# Mutating a nanobody against a bacterial TIR domain-containing protein

The target was a TIR domain-containing protein from Gammaproteobacteria.

Target sequence: MYEKNESRVFISHSSKDKELIVNPMNSYFQANDIATWLDSYEIDYGDNIYLKVNEGIENSDVGLFVLTDNFFDSESGWPLSEFSTFFMEMMKSNKKVLMINAGVSPDKMHAMMKSYKYLTWNNSSALPEIANAVKRVLSA

Starting nanobody, numbered sequentially along the chain: QVQLQESGGGLVQAGGSLRLSCAASGSSVSSYAVTWYRQAPGKQREWVATMTTDGKTAYASSVEGRFTLSRDNAKNTVYLQMNSLKPEDTAVYYCNLADRRNPYWGQGTQVTVSS

In silico complex, binder last:
């Protein structure tokens, strides 16, 4: 009951993106009073990606997807077309989700995903804009 | 349990230099990516520089070429050397050890650059 009122963000990401992207992002969010769920939502070889991400959505107020070549890795990542369909279904169901593009070329992005707004990560200078976007979605 | 102590801030004239220290206890500083952030009054905290666990560095464009990170593992300390300081560098500077579950922050050290 106590935690039902706490705003939470899950960060769906490849385990290979922890040091350069996700750990800095989590640190920045903590400094901005944004709680995160990280422990259960790493994408790695052998994971049931659908179950992990669906659990993250059910237990969080906003979902962030850190899109990298690692995130879409052919052996351990989420297939691009399946992610695109999943993201569109979340948007149609009024789930609060955001995409952060951190290195996936526009030519690789599914046309459906390109019709939704996303944020760009080149380095940690992107963190203020990302935190602001999360806060806007949380307050909407 | 990890504790961080920033030091080395102060008042300096424009064009001057300061060296900030981030001393860690309770764990090795080399086990974490170490990041400096800064926050000026009324502004959001902004990224300054990061040193990864393998020692690679990256800098915000506003400080590149003027600021340099280094690490002394024997003293368990990361340094931010700040040269050619400008009034725009005035801020509280925070050291951060990025951890997935429990990020560690210092309390900050004030840097004030006067014209």
């Amino acid at each position: 009951m106590y935690e039902k009122n706490e705003s939470r963000v899950f960060i769906s990401h490849s385990s290979k993106d922890k040091e350069l992207i996700v750990n800095p992002m989590n640190s920045y969010f903590q400094a901005n009073d944004i709680a995160t769920w990280l422990d259960s939502y790493e994408i790695d070889y052998g994971d049931n990606i659908y179950l992990k991400v669906n659990e993250g959505i059910e237990n969080s107020d906003v979902g962030l997807f850190v899109l990298t070549d690692n995130f879409f890795d052919s052996e351990s990542g989420w297939p691009l077309s399946e992610f695109s369909t999943f993201f569109m279904e979340m948007m149609k169901s009024n789930k609060k989700v955001l995409m952060i593009n951190a290195g996936v070329s526009p030519d690789k992005m599914h046309a459906m995903m390109k019709s939704y707004k996303y944020l760009t990560w080149n380095n940690s200078s992107a963190l203020p804009e990302i935190a602001n976007a999360v806060k806007r979605v949380l307050s909407a | 349990q990890v504790q961080l102590q920033e030091s080395g801030g102060g008042l300096v004239q424009a064009g001057g230099s300061l060296r900030l220290s981030c001393a860690a206890s309770g764990s090795s500083v080399s086990s974490y990516a170490v990041t400096w952030y800064r926050q000026a009054p009324g502004k959001q905290r902004e990224w300054v520089a990061t040193m990864t666990t393998d020692g690679k560095t990256a800098y915000a464009s506003s400080v590149e070429g003027r600021f340099t990170l280094s690490r002394d593992n024997a003293k368990n300390t990361v340094y931010l050397q700040m040269n050619s300081l400008k009034p725009e560098d005035t801020a509280v500077y925070y050291c951060n050890l990025a951890d997935r579950r429990n990020p560690y922050w210092g309390q900050g050290t004030q840097v004030t650059v006067s014209s």

All structures and binding changes came from computational predictions, and none was measured.

## Step 1: Arg100→Tyr/Arg101→Lys

In the binder's CDR3, Arg100 formed salt bridges with target Asp39 and Glu42 but lay near the like-charged Lys18. Binder Arg101 also paired with Asp39.

Applied to the starting design, the mutations favored predicted binding, and the variant became the current lead. Tyr100 hydrogen-bonded to target His13 and rested against Lys18, while Lys101 only grazed target Leu38. Relief of repulsion may have outweighed the lost salt bridges, though neither mutation was tested alone.

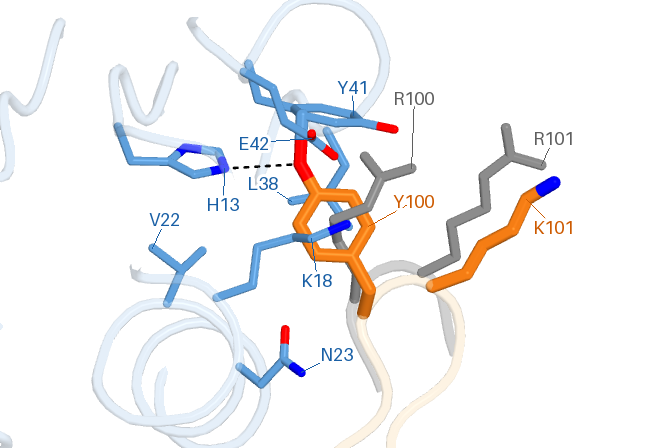
Arg100→Tyr/Arg101→Lys near target His13, Lys18, Leu38 and Glu42, with old side chains gray, new ones orange and target residues blue. Dashes in these pictures mark polar contacts in a single prediction; the discussion ignores those that don't recur across predictions.

## Step 2: Ala33→Ile

Ala33, in CDR1, sat against target Glu19.

In the Ala33→Ile variant, predicted recognition of the target was far poorer than in the current lead. No reliable binding pose emerged. The branched side chain probably needed more room than this position offered.

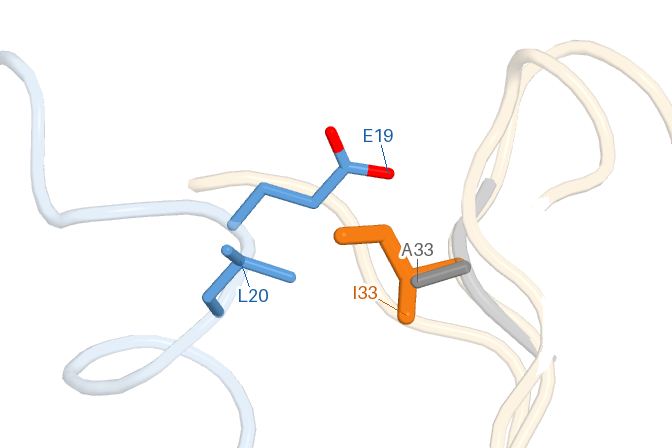
Ala33→Ile, laid onto the earlier pose, beside target Glu19 and Leu20.

## Step 3: Tyr100→Phe/Pro103→Ile

In CDR3, Tyr100 contacted target His13 and Lys18, and Pro103 lay against Ser27 and Gln30 on a target helix.

Predicted binding with the pair worsened sharply, and the binder could not be placed with confidence. Phenylalanine lacks tyrosine's hydrogen-bonding hydroxyl, and isoleucine lacks proline's backbone restraint. Either loss could have contributed.

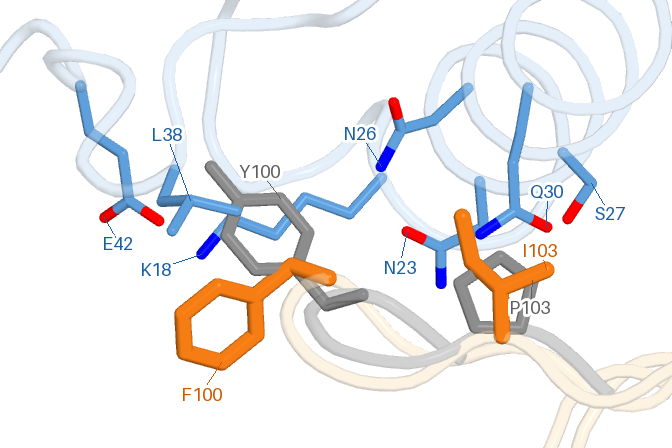
Tyr100→Phe/Pro103→Ile near target Lys18, Ser27, Gln30 and Glu42.

## Step 4: Thr53→Tyr

Thr53, in CDR2, hydrogen-bonded to target Glu19 through both backbone and side chain.

Of the current lead and this variant, the better predicted binder was the lead, by a wide margin. The variant had no dependable pose. Tyrosine carries its hydroxyl much farther from the backbone, which likely spoiled the close fit around the carboxylate.

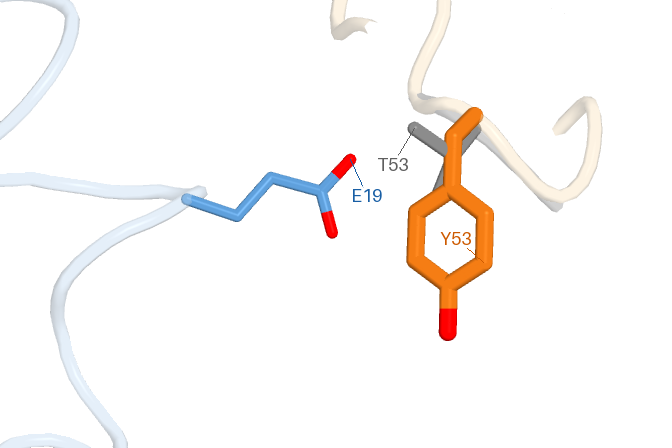
Thr53→Tyr, laid onto the earlier pose, beside target Glu19.

## Step 5: Thr52→Arg/Thr53→Asn/Pro103→Ser

Both CDR2 threonines touched target Glu19, while binder Pro103 met target Ser27 and Gln30.

Put simply, these mutations were predicted to make the binder stick far less tightly. Its placement became uncertain, even though arginine could in principle pair with Glu19. Losing the hydroxyl at position 53 was one possible cause among the three changes.

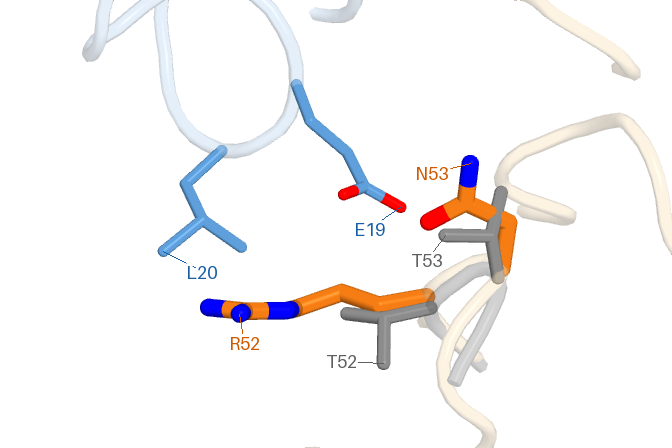
Thr52→Arg/Thr53→Asn, laid onto the earlier pose, near target Glu19 and Leu20.

## Step 6: Ala33→Ile/Tyr100→Asp/Pro103→Glu

On the target, Glu19 touched binder Ala33, His13 and Lys18 touched binder Tyr100, and Ser27 and Gln30 touched binder Pro103.

The combination seemed to hurt modelled binding badly and gave no trustworthy complex. Ala33→Ile had already been damaging alone, so little could be learned about the two new acidic residues.

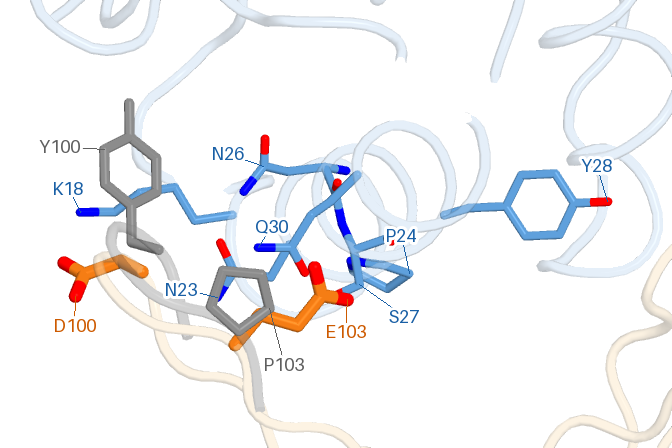
Tyr100→Asp/Pro103→Glu, laid onto the earlier pose, near target Lys18, Asn23, Ser27 and Gln30.

## Step 7: Lys101→Thr

The current lead was still the step 1 design, whose CDR3 Lys101 only brushed target Leu38.

Applied to that lead, Lys101→Thr favored predicted binding and was carried forward. Thr101 made no consistent contact with the target, so its contacts did not explain the gain. A shorter, uncharged residue may have suited the loop's conformation.

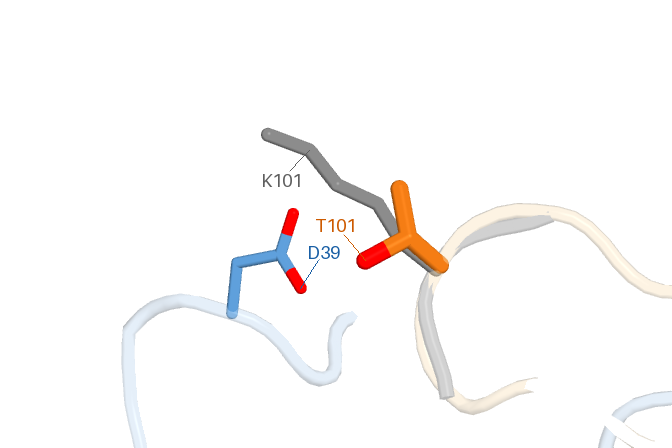
Lys101→Thr shown with target Asp39.

## Step 8: Tyr100→Arg/Pro103→Val

Binder Tyr100 now hydrogen-bonded to target His13 and Glu42, lay against Lys18 and Leu38, and bonded through its backbone to Asn26. Binder Pro103 still met target Ser27 and Gln30.

In this variant, computed recognition was far poorer than in the current lead. The binder adopted another pose, with Arg100 reaching target Asn122 and Glu129, and Val103 skimming target Asn123. Renewed repulsion from target Lys18, loss of the proline, or both may have disfavored the original arrangement.

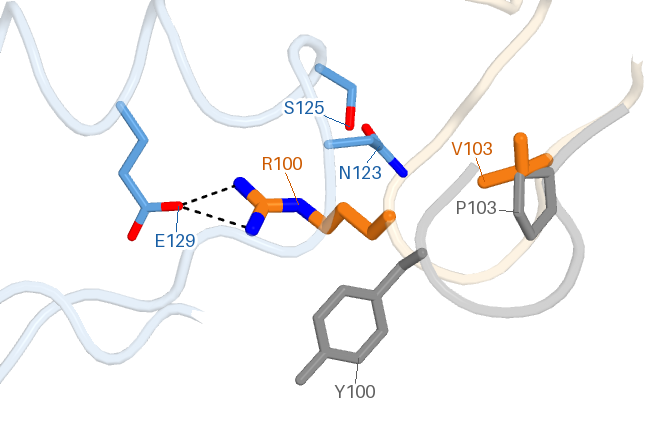
Tyr100→Arg/Pro103→Val near target Asn123, Ser125 and Glu129, with the old binder laid onto the new pose.

## Step 9: Thr52→Tyr/Ala98→Arg/Asp99→Asn

Binder Thr52 touched target Glu19. In CDR3, Ala98 sat against target Asn23, and Asp99 made only light contact with target Asn23, Asn26 and Ser27.

Predicted binding with these mutations worsened greatly, leaving no convincing pose. The much larger residues at 52 and 98 may have crowded the interface, but their effects could not be separated.

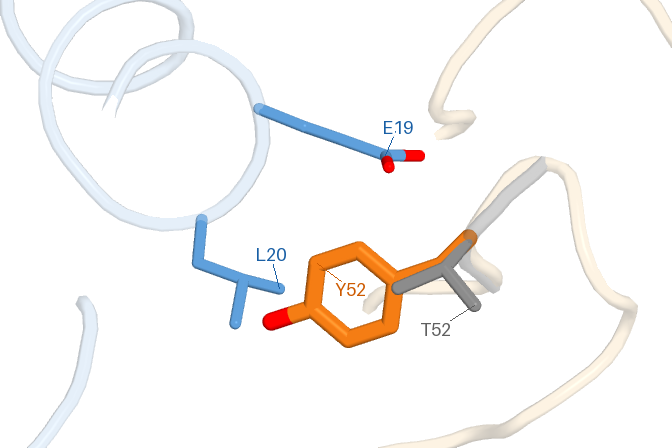
Thr52→Tyr, laid onto the earlier pose, beside target Glu19 and Leu20.

## Step 10: Tyr100→Gly

This mutation removed the CDR3 side chain that contacted target His13, Lys18, Leu38 and Glu42.

Of the two designs, the current lead was by far the better predicted binder. Gly100 kept only the backbone hydrogen bond to target Asn26. The side-chain contacts apparently mattered, and glycine may also have loosened the loop.

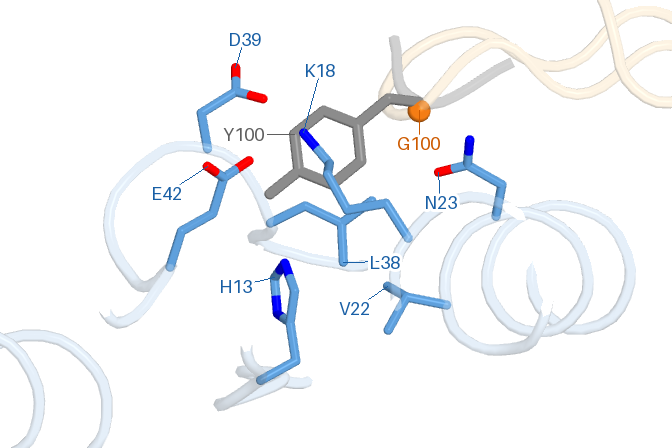
Tyr100→Gly among target His13, Lys18, Leu38 and Glu42.

## Step 11: Thr53→Ser/Ala98→Asn/Tyr100→Asn

Binder Thr53 bonded to target Glu19, Ala98 touched target Asn23, and Tyr100 spanned target His13, Lys18, Leu38 and Glu42.

Put simply, the trio was predicted to make the binder stick more tightly, and the variant became the current lead. Ser53 preserved the hydrogen bonds to Glu19. Asn98 bonded to target Ser27 and the backbone of Asn23, while Asn100 bonded to Asn23 and stayed against Lys18.

Elsewhere in the binder, Ala33 gained a backbone hydrogen bond to Glu19, framework Trp105 gained a hydrogen bond to target Gln30, and Thr52 eased away from Glu19. The compact amides plausibly suited the polar helix, although no single mutation could be credited.

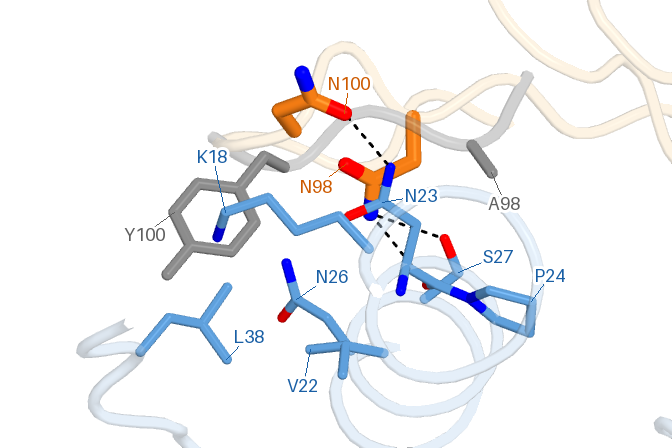
Ala98→Asn/Tyr100→Asn near target Lys18, Asn23 and Ser27.

## Step 12: Thr52→His

CDR2 Thr52 now only skimmed target Glu19 and Leu20.

The mutation seemed not to matter for predicted binding, and threonine was kept. His52 settled against Leu20 without evident benefit, suggesting that this position could hold a ring but contributed little.

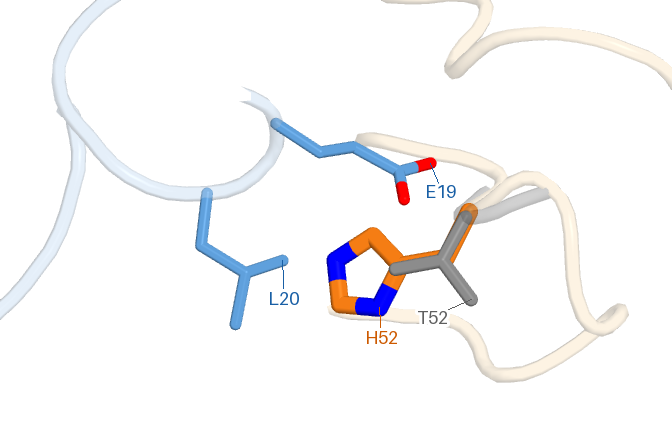
Thr52→His beside target Glu19 and Leu20.

## Step 13: Ala33→Lys/Asn96→Glu/Pro103→Asn

Binder Ala33 held target Glu19 through its backbone. In CDR3, Asn96 hydrogen-bonded to target Ser27, and Pro103 lay on target Ser27 and Gln30.

Applied to the current lead, these mutations strongly disfavored predicted binding. No pose was reliable enough to interpret. Bulk at 33, a charge at 96 or the missing proline could each have been responsible.

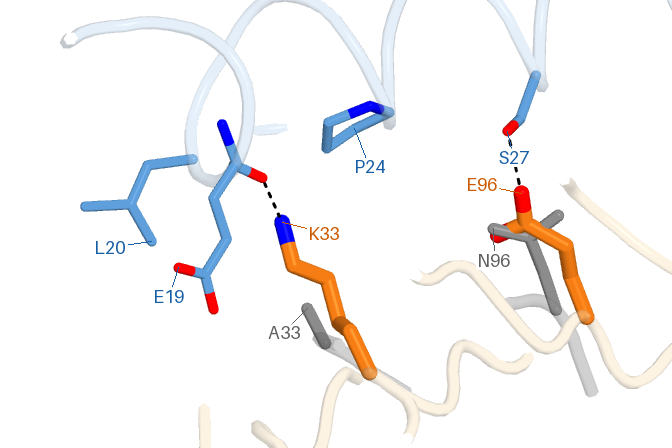
Ala33→Lys/Asn96→Glu near target Glu19, Leu20, Pro24 and Ser27.

## Step 14: Tyr32→His/Asn100→Leu

CDR1 Tyr32 grazed target Glu19, while CDR3 Asn100 touched target Lys18 and hydrogen-bonded to target Asn23.

In this variant, modelled recognition was much poorer than in the current lead. His32 remained marginal, and Leu100 kept the Lys18 contact but could not bond to Asn23. That lost bond was the likelier cause, though it was not isolated.

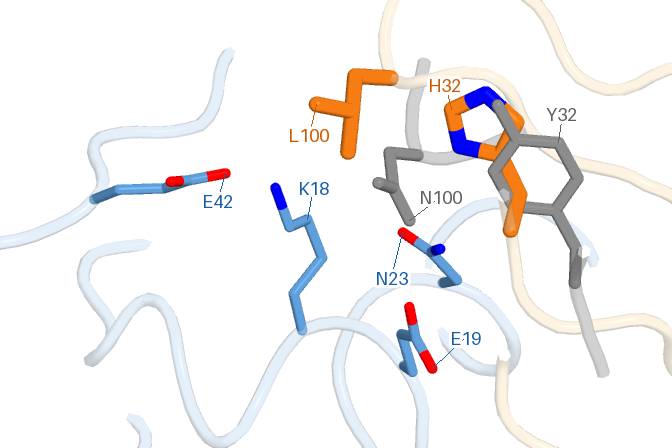
Tyr32→His/Asn100→Leu near target Lys18, Glu19, Asn23 and Glu42.

## Step 15: Ala33→Lys

CDR1 Ala33, which nestled against target Glu19 and bonded to it through the backbone, was this time mutated alone.

Predicted binding with lysine worsened severely, and the complex had no well-defined arrangement. As with isoleucine, size was the probable obstacle, and a charge complementary to Glu19 did not compensate.

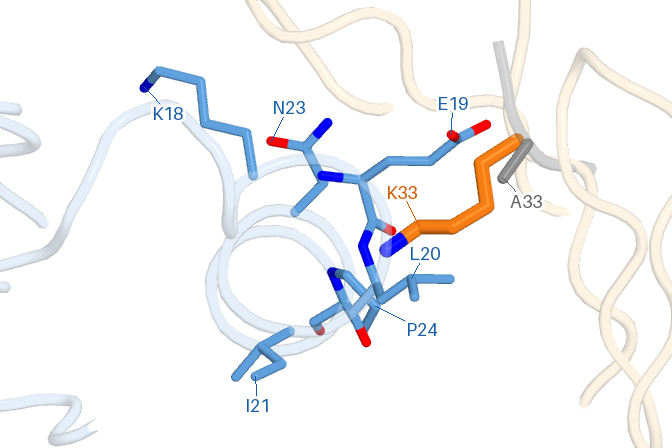
Ala33→Lys, laid onto the earlier pose, near target Lys18, Glu19, Leu20 and Asn23.

## Step 16: Thr52→Asp/Pro103→Ile

Binder Thr52 lightly touched target Glu19 and Leu20, and binder Pro103 rested on target Ser27 and Gln30.

Of the current lead and this variant, the better predicted binder was the lead. Asp52 pressed against Glu19 and Leu20, bringing negative charges together, while Ile103 kept proline's contacts. Binder Ala33 lost its backbone bond to Glu19 and touched target Asn23. In the framework, Tyr37 bonded to the backbone of target Pro24, and Trp47 traded target Asn123 and Ser124 for Trp121. Charge repulsion was a plausible cause, but replacing proline may have contributed.

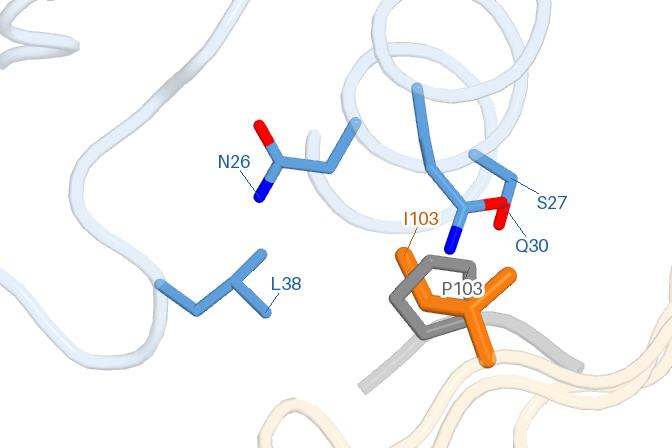
Pro103→Ile near target Asn26, Ser27, Gln30 and Leu38.

## The final design and what the target wants

The best design came from step 11 and carried Thr53→Ser/Ala98→Asn/Arg100→Asn/Arg101→Thr relative to the start. It was predicted to bind far better than the starting nanobody, with a confidently modelled interface.

Final sequence: QVQLQESGGGLVQAGGSLRLSCAASGSSVSSYAVTWYRQAPGKQREWVATMTSDGKTAYASSVEGRFTLSRDNAKNTVYLQMNSLKPEDTAVYYCNLNDNTNPYWGQGTQVTVSS

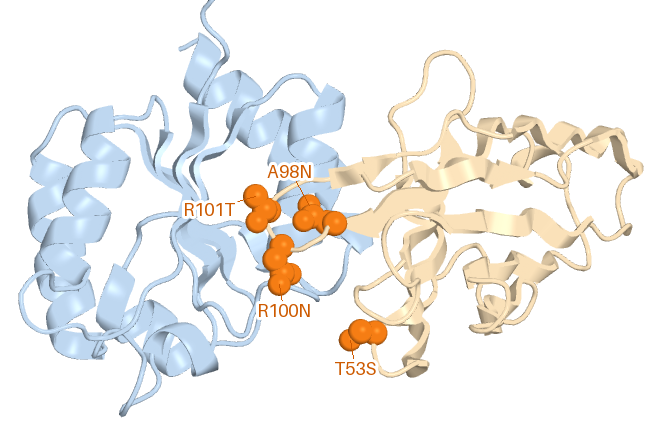
The whole final complex, with the target pale blue, the binder pale orange and side chains that differ from the start as orange spheres.

Around target Glu19, the predictions favored small binder residues that allowed close hydrogen bonding: alanine at 33 and serine or threonine at 53. Along the target helix bearing Asn23 and Ser27, they favored neutral polar groups, with asparagines at binder positions 96, 98 and 100. Position 100 did best with an uncharged side chain able to hydrogen-bond, whether tyrosine or asparagine, and 101 did better with threonine than lysine.

The unmutated framework supplied the rest of the interface. Binder Tyr37 met target Tyr28 and Leu127, Gln44 met target Pro128 and Asn132, and the Arg45 backbone bonded to target Tyr28. Binder Trp47 covered target Asn123 to Ser125, and Trp105 met target Ser27, Gln30 and Ala31.

The predictions argued against bulk at binder positions 33 and 53 and against glycine at 100. Less certainly, because the mutations came in combinations, they disfavored charged or purely hydrophobic residues at 100 and an acid at 52. They also favored keeping Pro103: every variant that replaced it fared worse, although it was never changed alone.